Biochemist: The target is an HTH LytTR-type domain-containing protein from [Eubacterium] infirmum: MEDRYIVYKTNKVVRRVGLDEILYIESVGRRIRLETECSSLFYYDKLSELAASFDESFCRAMSSCYVNLSKVRLMSGGIVNFSCGKALVLCRDSFLKVKKEFYQYLIK

The starting binder is a nanobody: QVQLQESGGGLVMTGGSLRLSCAVSGRTSSTHPRAWFRQAPGKEREFVSGMRWNGGSTYSADSVKDRFTISRDKTKNTVYLQMNSLKPEDTAVYYCAAPGPRVYSRGTKPRSYAYWGQGTQVTVSS

Numbering sequentially along each chain, how does it sit?

Structural biologist: It uses its third binding loop, CDR3. Binder Y104 pairs backbone to backbone with Y5 in a target strand, while P101, R102 and V103 lie against a target helix. Further along, S105, K109, R111 and S112 meet the target's N-terminal loop. R102 and R111 form salt bridges to acidic target residues. All these structures and binding effects come from computation, not measurement.

Biochemist: Take that as the template and make Y104→R with R106→V. The tyrosine rests on target Y5 and V7, and the arginine grazes target D3. Is this variant an upgrade or a downgrade?

Structural biologist: A large predicted downgrade, with no reliable placement on the target. Losing the ring's packing is a plausible cause, but the replacements cannot be judged separately here.

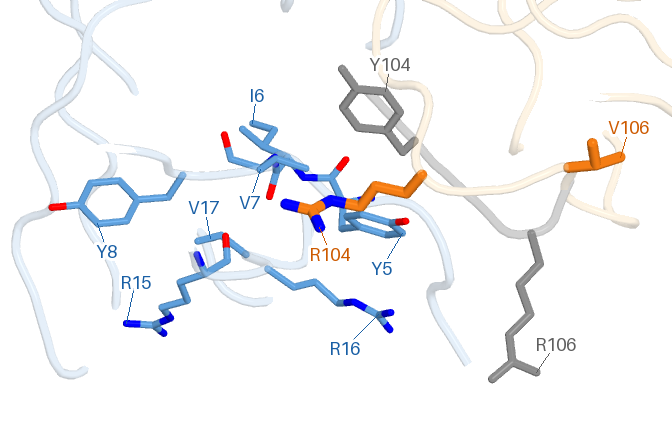
Y104→R and R106→V overlaid on the template's pose near target Y5, V7 and R16, with old side chains gray, new ones orange and target residues blue. These views use one predicted model apiece and draw its polar contacts as dashes; the text follows the consensus of the predictions, so the two can differ.

Biochemist: Binder S105 lies against target D3 and R4. Can I order S105→T without worrying about losing binding?

Structural biologist: Yes, binding is predicted to hold about steady. Threonine hydrogen-bonds to target D3 and stays against R4, so its extra methyl group seems tolerated. With no clear gain, the template keeps serine.

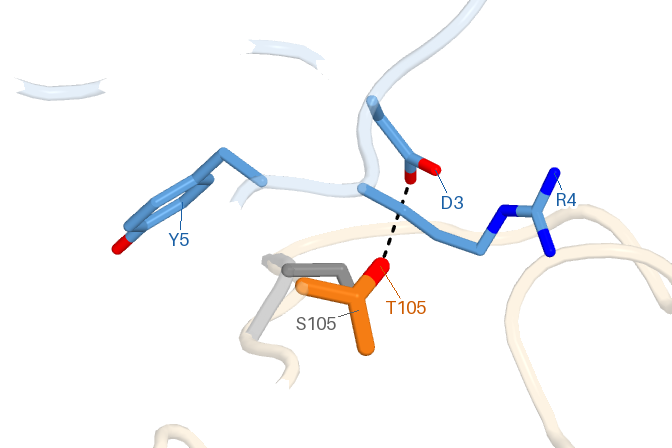
S105→T beside target D3, R4 and Y5.

Biochemist: Binder P101 leans on target E49, and Y104 on target Y5 and V7. Does P101→R with Y104→E reduce affinity?

Structural biologist: Yes, predicted affinity falls sharply, and no convincing complex forms. The loop gives up both a rigid proline and an aromatic ring for flexible, charged side chains, and either loss could be responsible.

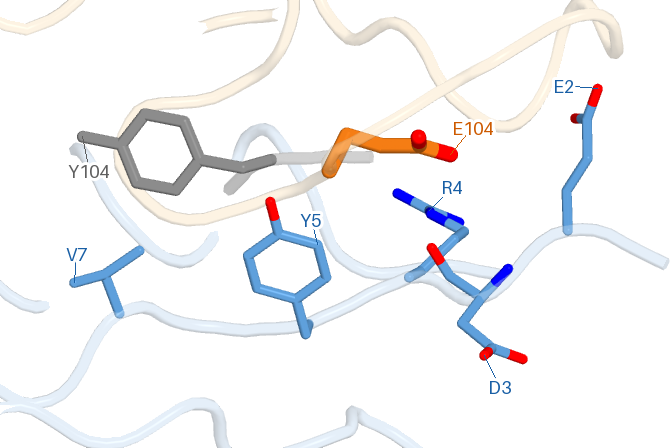
Y104→E with target residues E2 through Y5, and V7.

Biochemist: Binder R102 makes salt bridges to target D45 and E49, while A114 just brushes target A52 and S53. Weaker or stronger with R102→L and A114→G?

Structural biologist: Much weaker in the prediction, which leaves the binder's position uncertain. Leucine cannot pair with those acids, and glycine may loosen the loop as well.

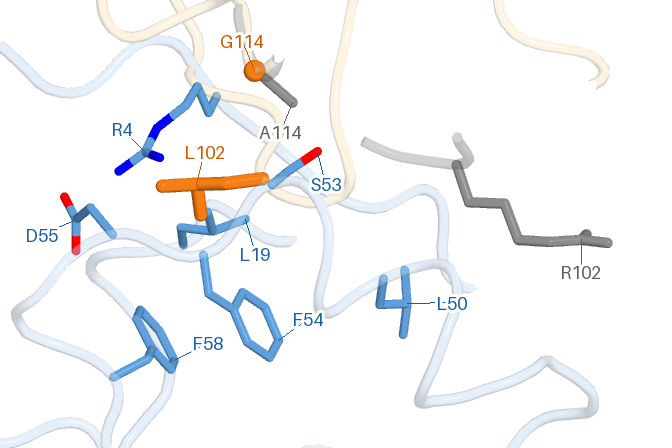
R102→L and A114→G overlaid on the template's pose near target R4, L50 and S53.

Biochemist: Binder S105 touches target D3 and R4, and R106 only skims D3. Would S105→I with R106→K be a stronger or a weaker candidate?

Structural biologist: Far weaker, the prediction suggests, with no dependable binding arrangement. Isoleucine is bulkier than serine or threonine and lacks their hydroxyl, which may suit this polar patch poorly. The lysine could also contribute.

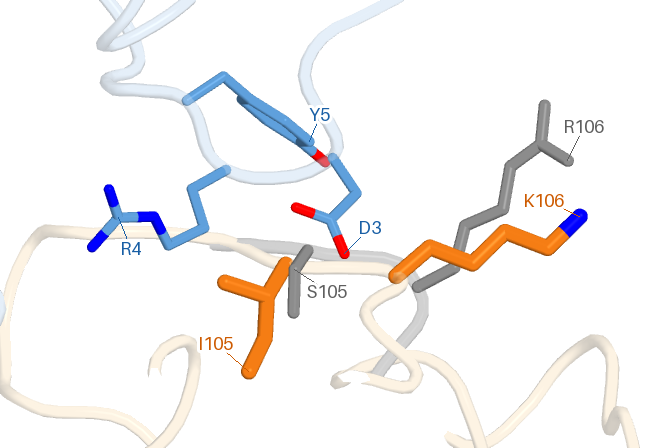
S105→I and R106→K near target D3, R4 and Y5.

Biochemist: Now R102→Q with A114→S, changing the partner of target D45 and E49 and the alanine beside target A52 and S53. Upgrade or downgrade?

Structural biologist: A predicted downgrade. Glutamine hydrogen-bonds to target E49 and touches D45 and L50, while serine stays peripheral. Binder P101 shifts from target E49 to A52 and S53, and binder V103 loses target L50. Polar contact may be an incomplete substitute for arginine's charge, though that replacement is not isolated.

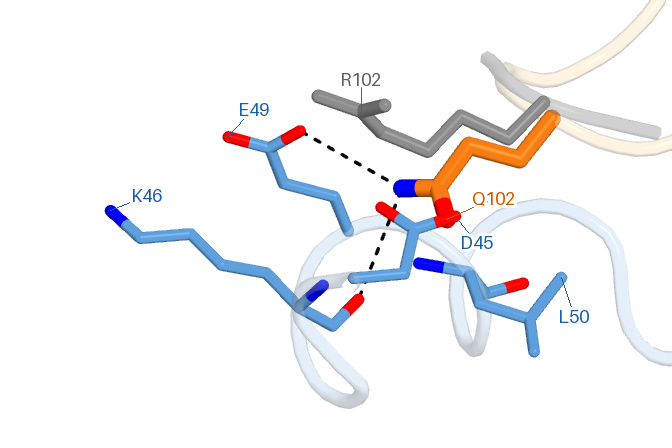
R102→Q among target D45, K46, E49 and L50.

Biochemist: Binder K109 hydrogen-bonds to the backbone of target M1. Can I order K109→N without losing binding?

Structural biologist: No, binding is expected to drop. Asparagine keeps that hydrogen bond, so the contacts don't explain it. Lysine's reach or charge may help near the target's acidic N-terminal stretch.

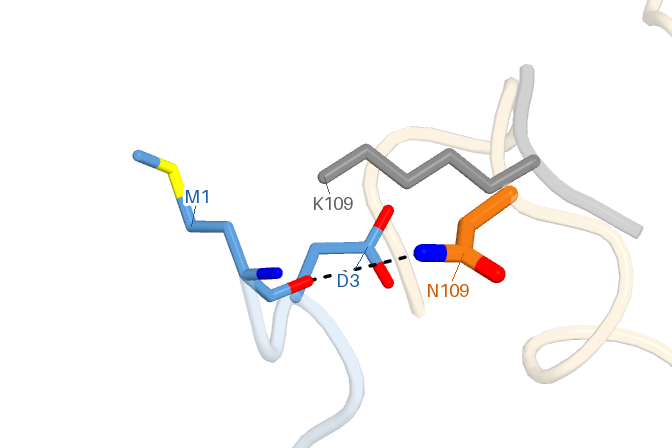
K109→N beside target M1 and D3.

Biochemist: Binder R111 forms salt bridges with target E2 and D55, but also sits near the target's positive R4. Does R111→F reduce affinity?

Structural biologist: Yes, the computed loss is large, and the binder has no well-defined placement. Phenylalanine cannot make salt bridges, which probably outweighs any relief from repulsion.

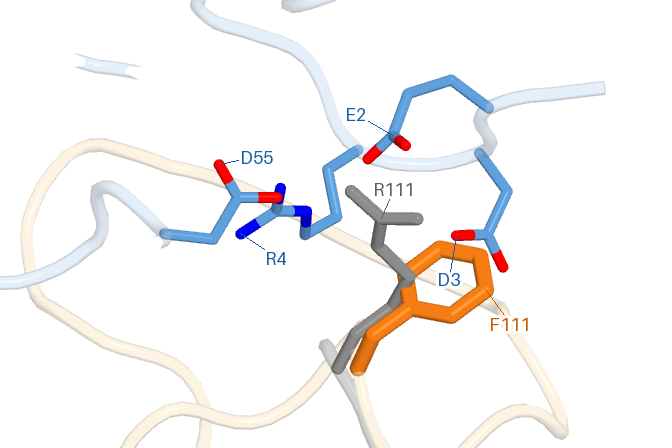
R111→F with target E2, D3, R4 and D55.

Biochemist: Binder S112 hydrogen-bonds to target D3, and S105 rests on target D3 and R4. Weaker or stronger with S105→T and S112→D?

Structural biologist: Weaker, as modelled. Threonine bonds to the backbone of target D3, and both new residues touch target R4. However, the aspartate lies near the target's negative E2, and binder R111 loses its bridge to target D55. Since S105→T alone is neutral, the added acid is the likelier cause.

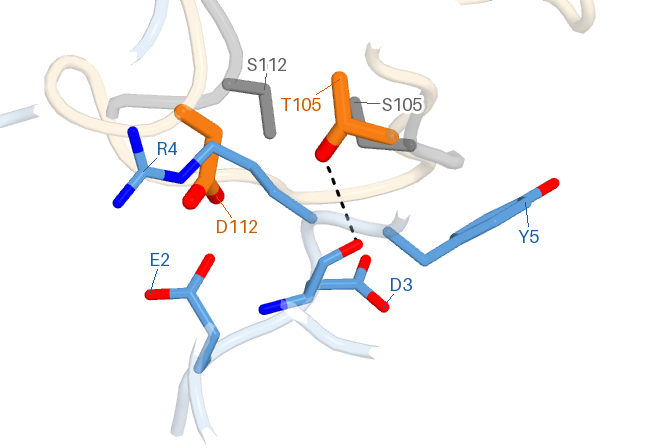
S105→T and S112→D beside target E2, D3, R4 and Y5.

Biochemist: What about Y104→I alone, where the tyrosine covers target Y5 and V7? A stronger or a weaker candidate?

Structural biologist: Much weaker, by prediction, with no trustworthy bound structure. Hydrophobicity alone seems insufficient. The broad tyrosine side chain may supply the packing that holds the backbones paired.

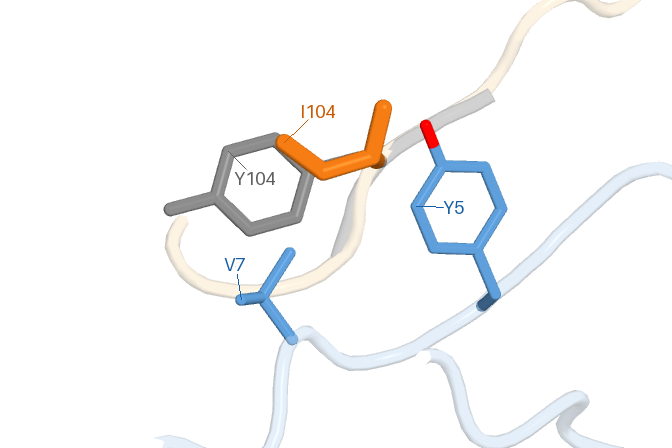
Y104→I next to target Y5 and V7.

Biochemist: Binder V103 nestles against L50 and S53 in the target helix. Is V103→L an upgrade or a downgrade?

Structural biologist: A large computed downgrade, and the docking becomes uncertain. Leucine is also hydrophobic, but it is longer and branches further from the backbone, so I infer a tight requirement for shape.

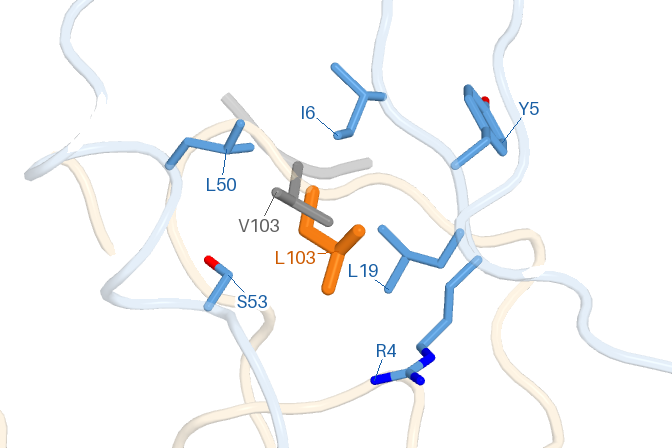
V103→L among target R4, I6, L19, L50 and S53.

Biochemist: S112→R replaces the serine that hydrogen-bonds to target D3. Can I order it without worrying?

Structural biologist: No, predicted binding drops steeply, and no clear arrangement emerges. Arginine could pair with an acid in principle, but here it may be too bulky or too close to target R4.

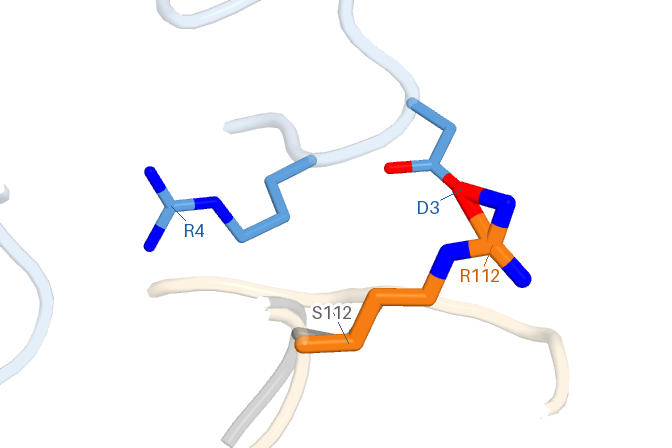
S112→R near target D3 and R4.

Biochemist: Binder R106 makes only glancing contact with target D3. Does reversing its charge with R106→E reduce affinity?

Structural biologist: No, it raises predicted affinity, and E106 joins the template. Glutamate also just grazes target D3, itself an acid, so direct contacts don't account for the gain.

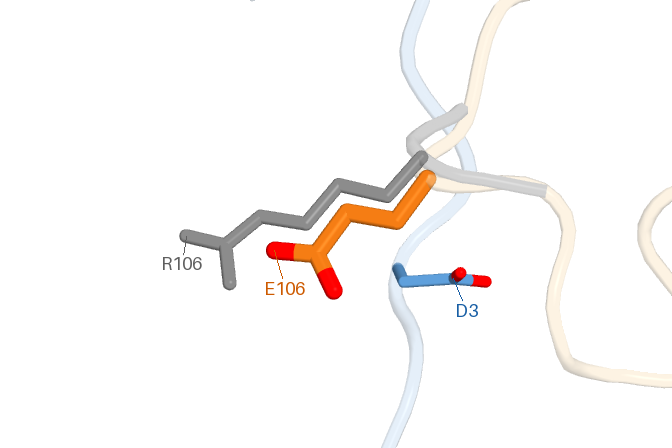
R106→E beside target D3.

Biochemist: Binder A114 sits at the fringe of target A52 and S53. Weaker or stronger with A114→D?

Structural biologist: Weaker than the new template, in the prediction. Aspartate gains a salt bridge to target R4 and a hydrogen bond to S53. Meanwhile binder V103 trades target L50 for R4, and binder R102 picks up L50. That rearrangement, or stripping water from the acid, may cost more than the new bonds return.

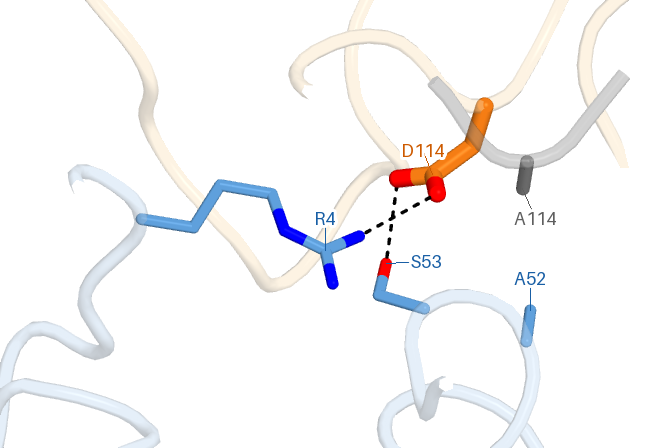
A114→D with target R4, A52 and S53.

Biochemist: Consider S30→G with A114→P. Binder S30, in CDR1, has no consistent target contact, and A114 brushes target A52 and S53. A stronger or a weaker candidate?

Structural biologist: Stronger, the prediction suggests, and both replacements enter the template. Glycine makes no lasting contact and proline stays peripheral, but binder R102 now rests on target L50. Proline might steady CDR3, or glycine might let CDR1 adjust. Neither can take sole credit.

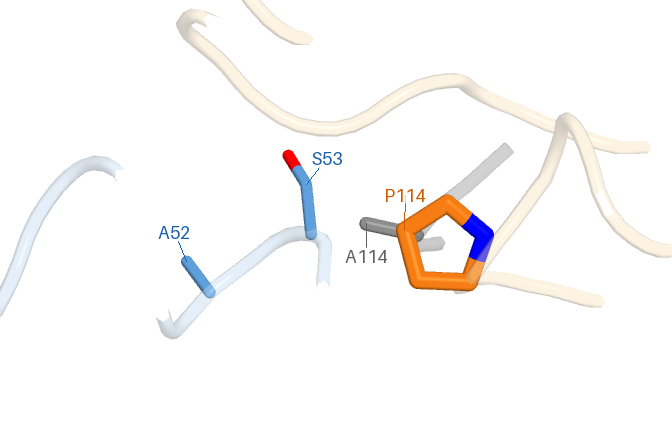
A114→P beside target A52 and S53.

Biochemist: Suppose we combine S105→T, against target D3 and R4, with P114→A, at the edge of target A52 and S53. Upgrade or downgrade?

Structural biologist: A modelled downgrade. Threonine and the backbone of binder G107 hydrogen-bond to target D3, but binder K109 loses target M1. Binder R102 gains a salt bridge to target E49 while losing its packing there and on L50. This hints that proline helps, although threonine may behave differently in this template.

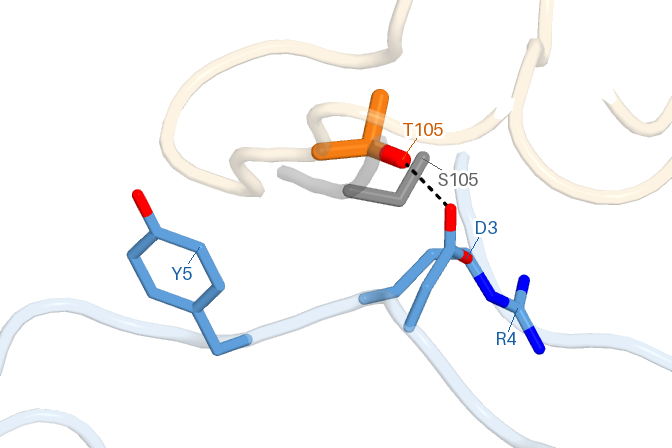
S105→T with target D3, R4 and Y5.

Biochemist: Binder E106 scarcely reaches target D3. Can I order E106→L without losing binding?

Structural biologist: No, a large loss is predicted. Leucine makes the same faint contact, and binder S112 even gains a hydrogen bond to target D3, so the contacts offer no explanation. Perhaps the loop's overall charge or solvation matters.

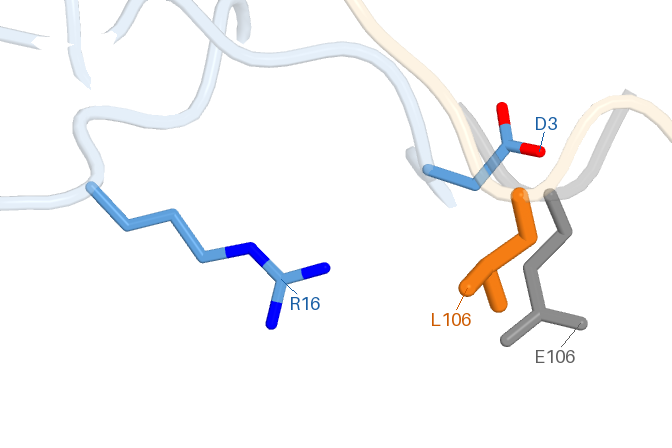
E106→L near target D3 and R16.

Biochemist: Binder T31, in CDR1, has no regular partner on the target, while S105 adjoins target D3 and R4. Does T31→I with S105→T reduce affinity?

Structural biologist: Yes, computed affinity falls greatly. Binder T105, S112 and the G107 backbone hydrogen-bond to target D3, but binder K109 loses target M1 and R111 no longer rests against target R4. The shift at G107 and K109 appears in both threonine variants of this template, so threonine may drive it. Isoleucine's share of the loss is unresolved.

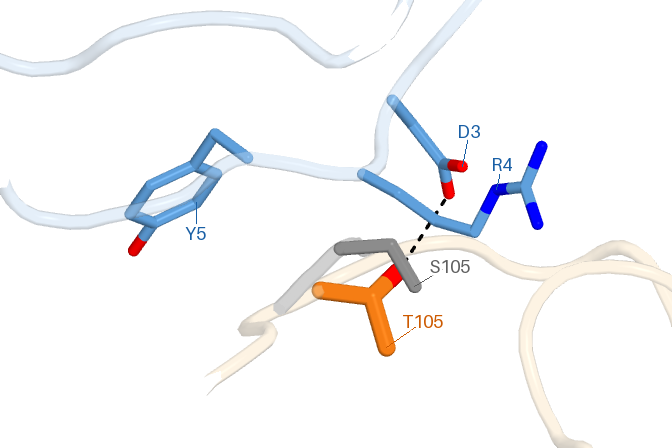
S105→T alongside target D3, R4 and Y5.

Biochemist: Binder P33, also in CDR1, makes no persistent target contact. Weaker or stronger with P33→N?

Structural biologist: Stronger, as predicted, and N33 joins the template. Asparagine doesn't engage the target steadily either, but binder Y115 gains a hydrogen bond to the backbone of target A52. The effect is probably indirect, perhaps through the way CDR1 supports CDR3.

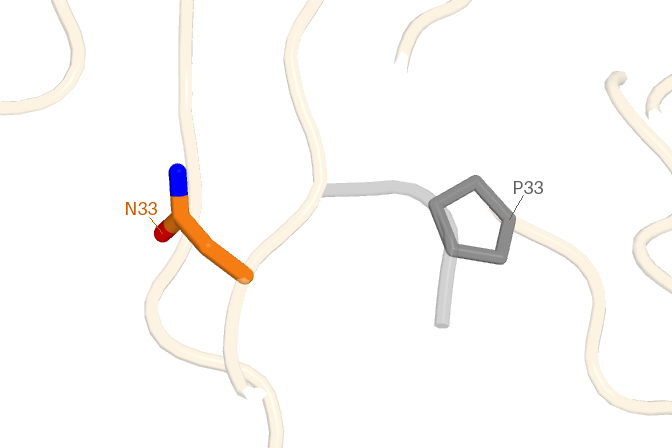
P33→N with the earlier binder overlaid on the new pose, and no target residue near enough to draw.

Biochemist: Which design comes out best overall?

Structural biologist: The one carrying S30→G, P33→N, R106→E and A114→P: QVQLQESGGGLVMTGGSLRLSCAVSGRTSGTHNRAWFRQAPGKEREFVSGMRWNGGSTYSADSVKDRFTISRDKTKNTVYLQMNSLKPEDTAVYYCAAPGPRVYSEGTKPRSYPYWGQGTQVTVSS

It is predicted to bind far better than the starting design, with a confidently modelled interface. None of its replacements is at a position that starts out making substantial contact.

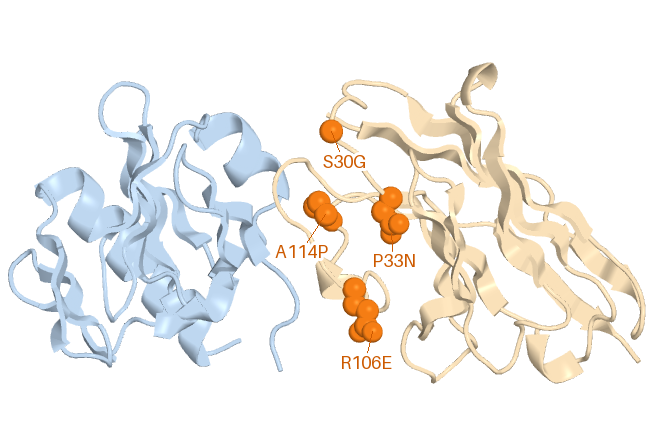
The final complex, with the target pale blue, the binder pale orange and side chains that differ from the start as orange spheres.

Biochemist: So what does this target want from a binder?

Structural biologist: The predictions favor a CDR3 with closely fitted packing flanked by positive charges. At its center, Y104 pairs with the backbone of target Y5 and covers Y5 and V7, while compact V103 and P101 fit against the target helix. Arginines at 102 and 111 meet the target's acids, D45 on one side and E2 and D55 on the other. Lysine is preferred to asparagine at 109, and small serines suit 105 and 112. In the final model, binder R27 forms a salt bridge to target E49, the backbones of binder G100 and P101 bond to target S53, and binder Y115 bonds to target A52.

Around that core, the predictions favor glutamate at 106, asparagine at 33, and glycine at 30 together with proline at 114. They argue against lengthening V103, giving up the ring at 104, removing the interface's positive charges, or placing leucine at 106, a charge at 112 or aspartate at 114. An extra hydrogen bond or salt bridge is no guarantee of better predicted binding. The gains come from keeping the core residues and adjusting the positions around them.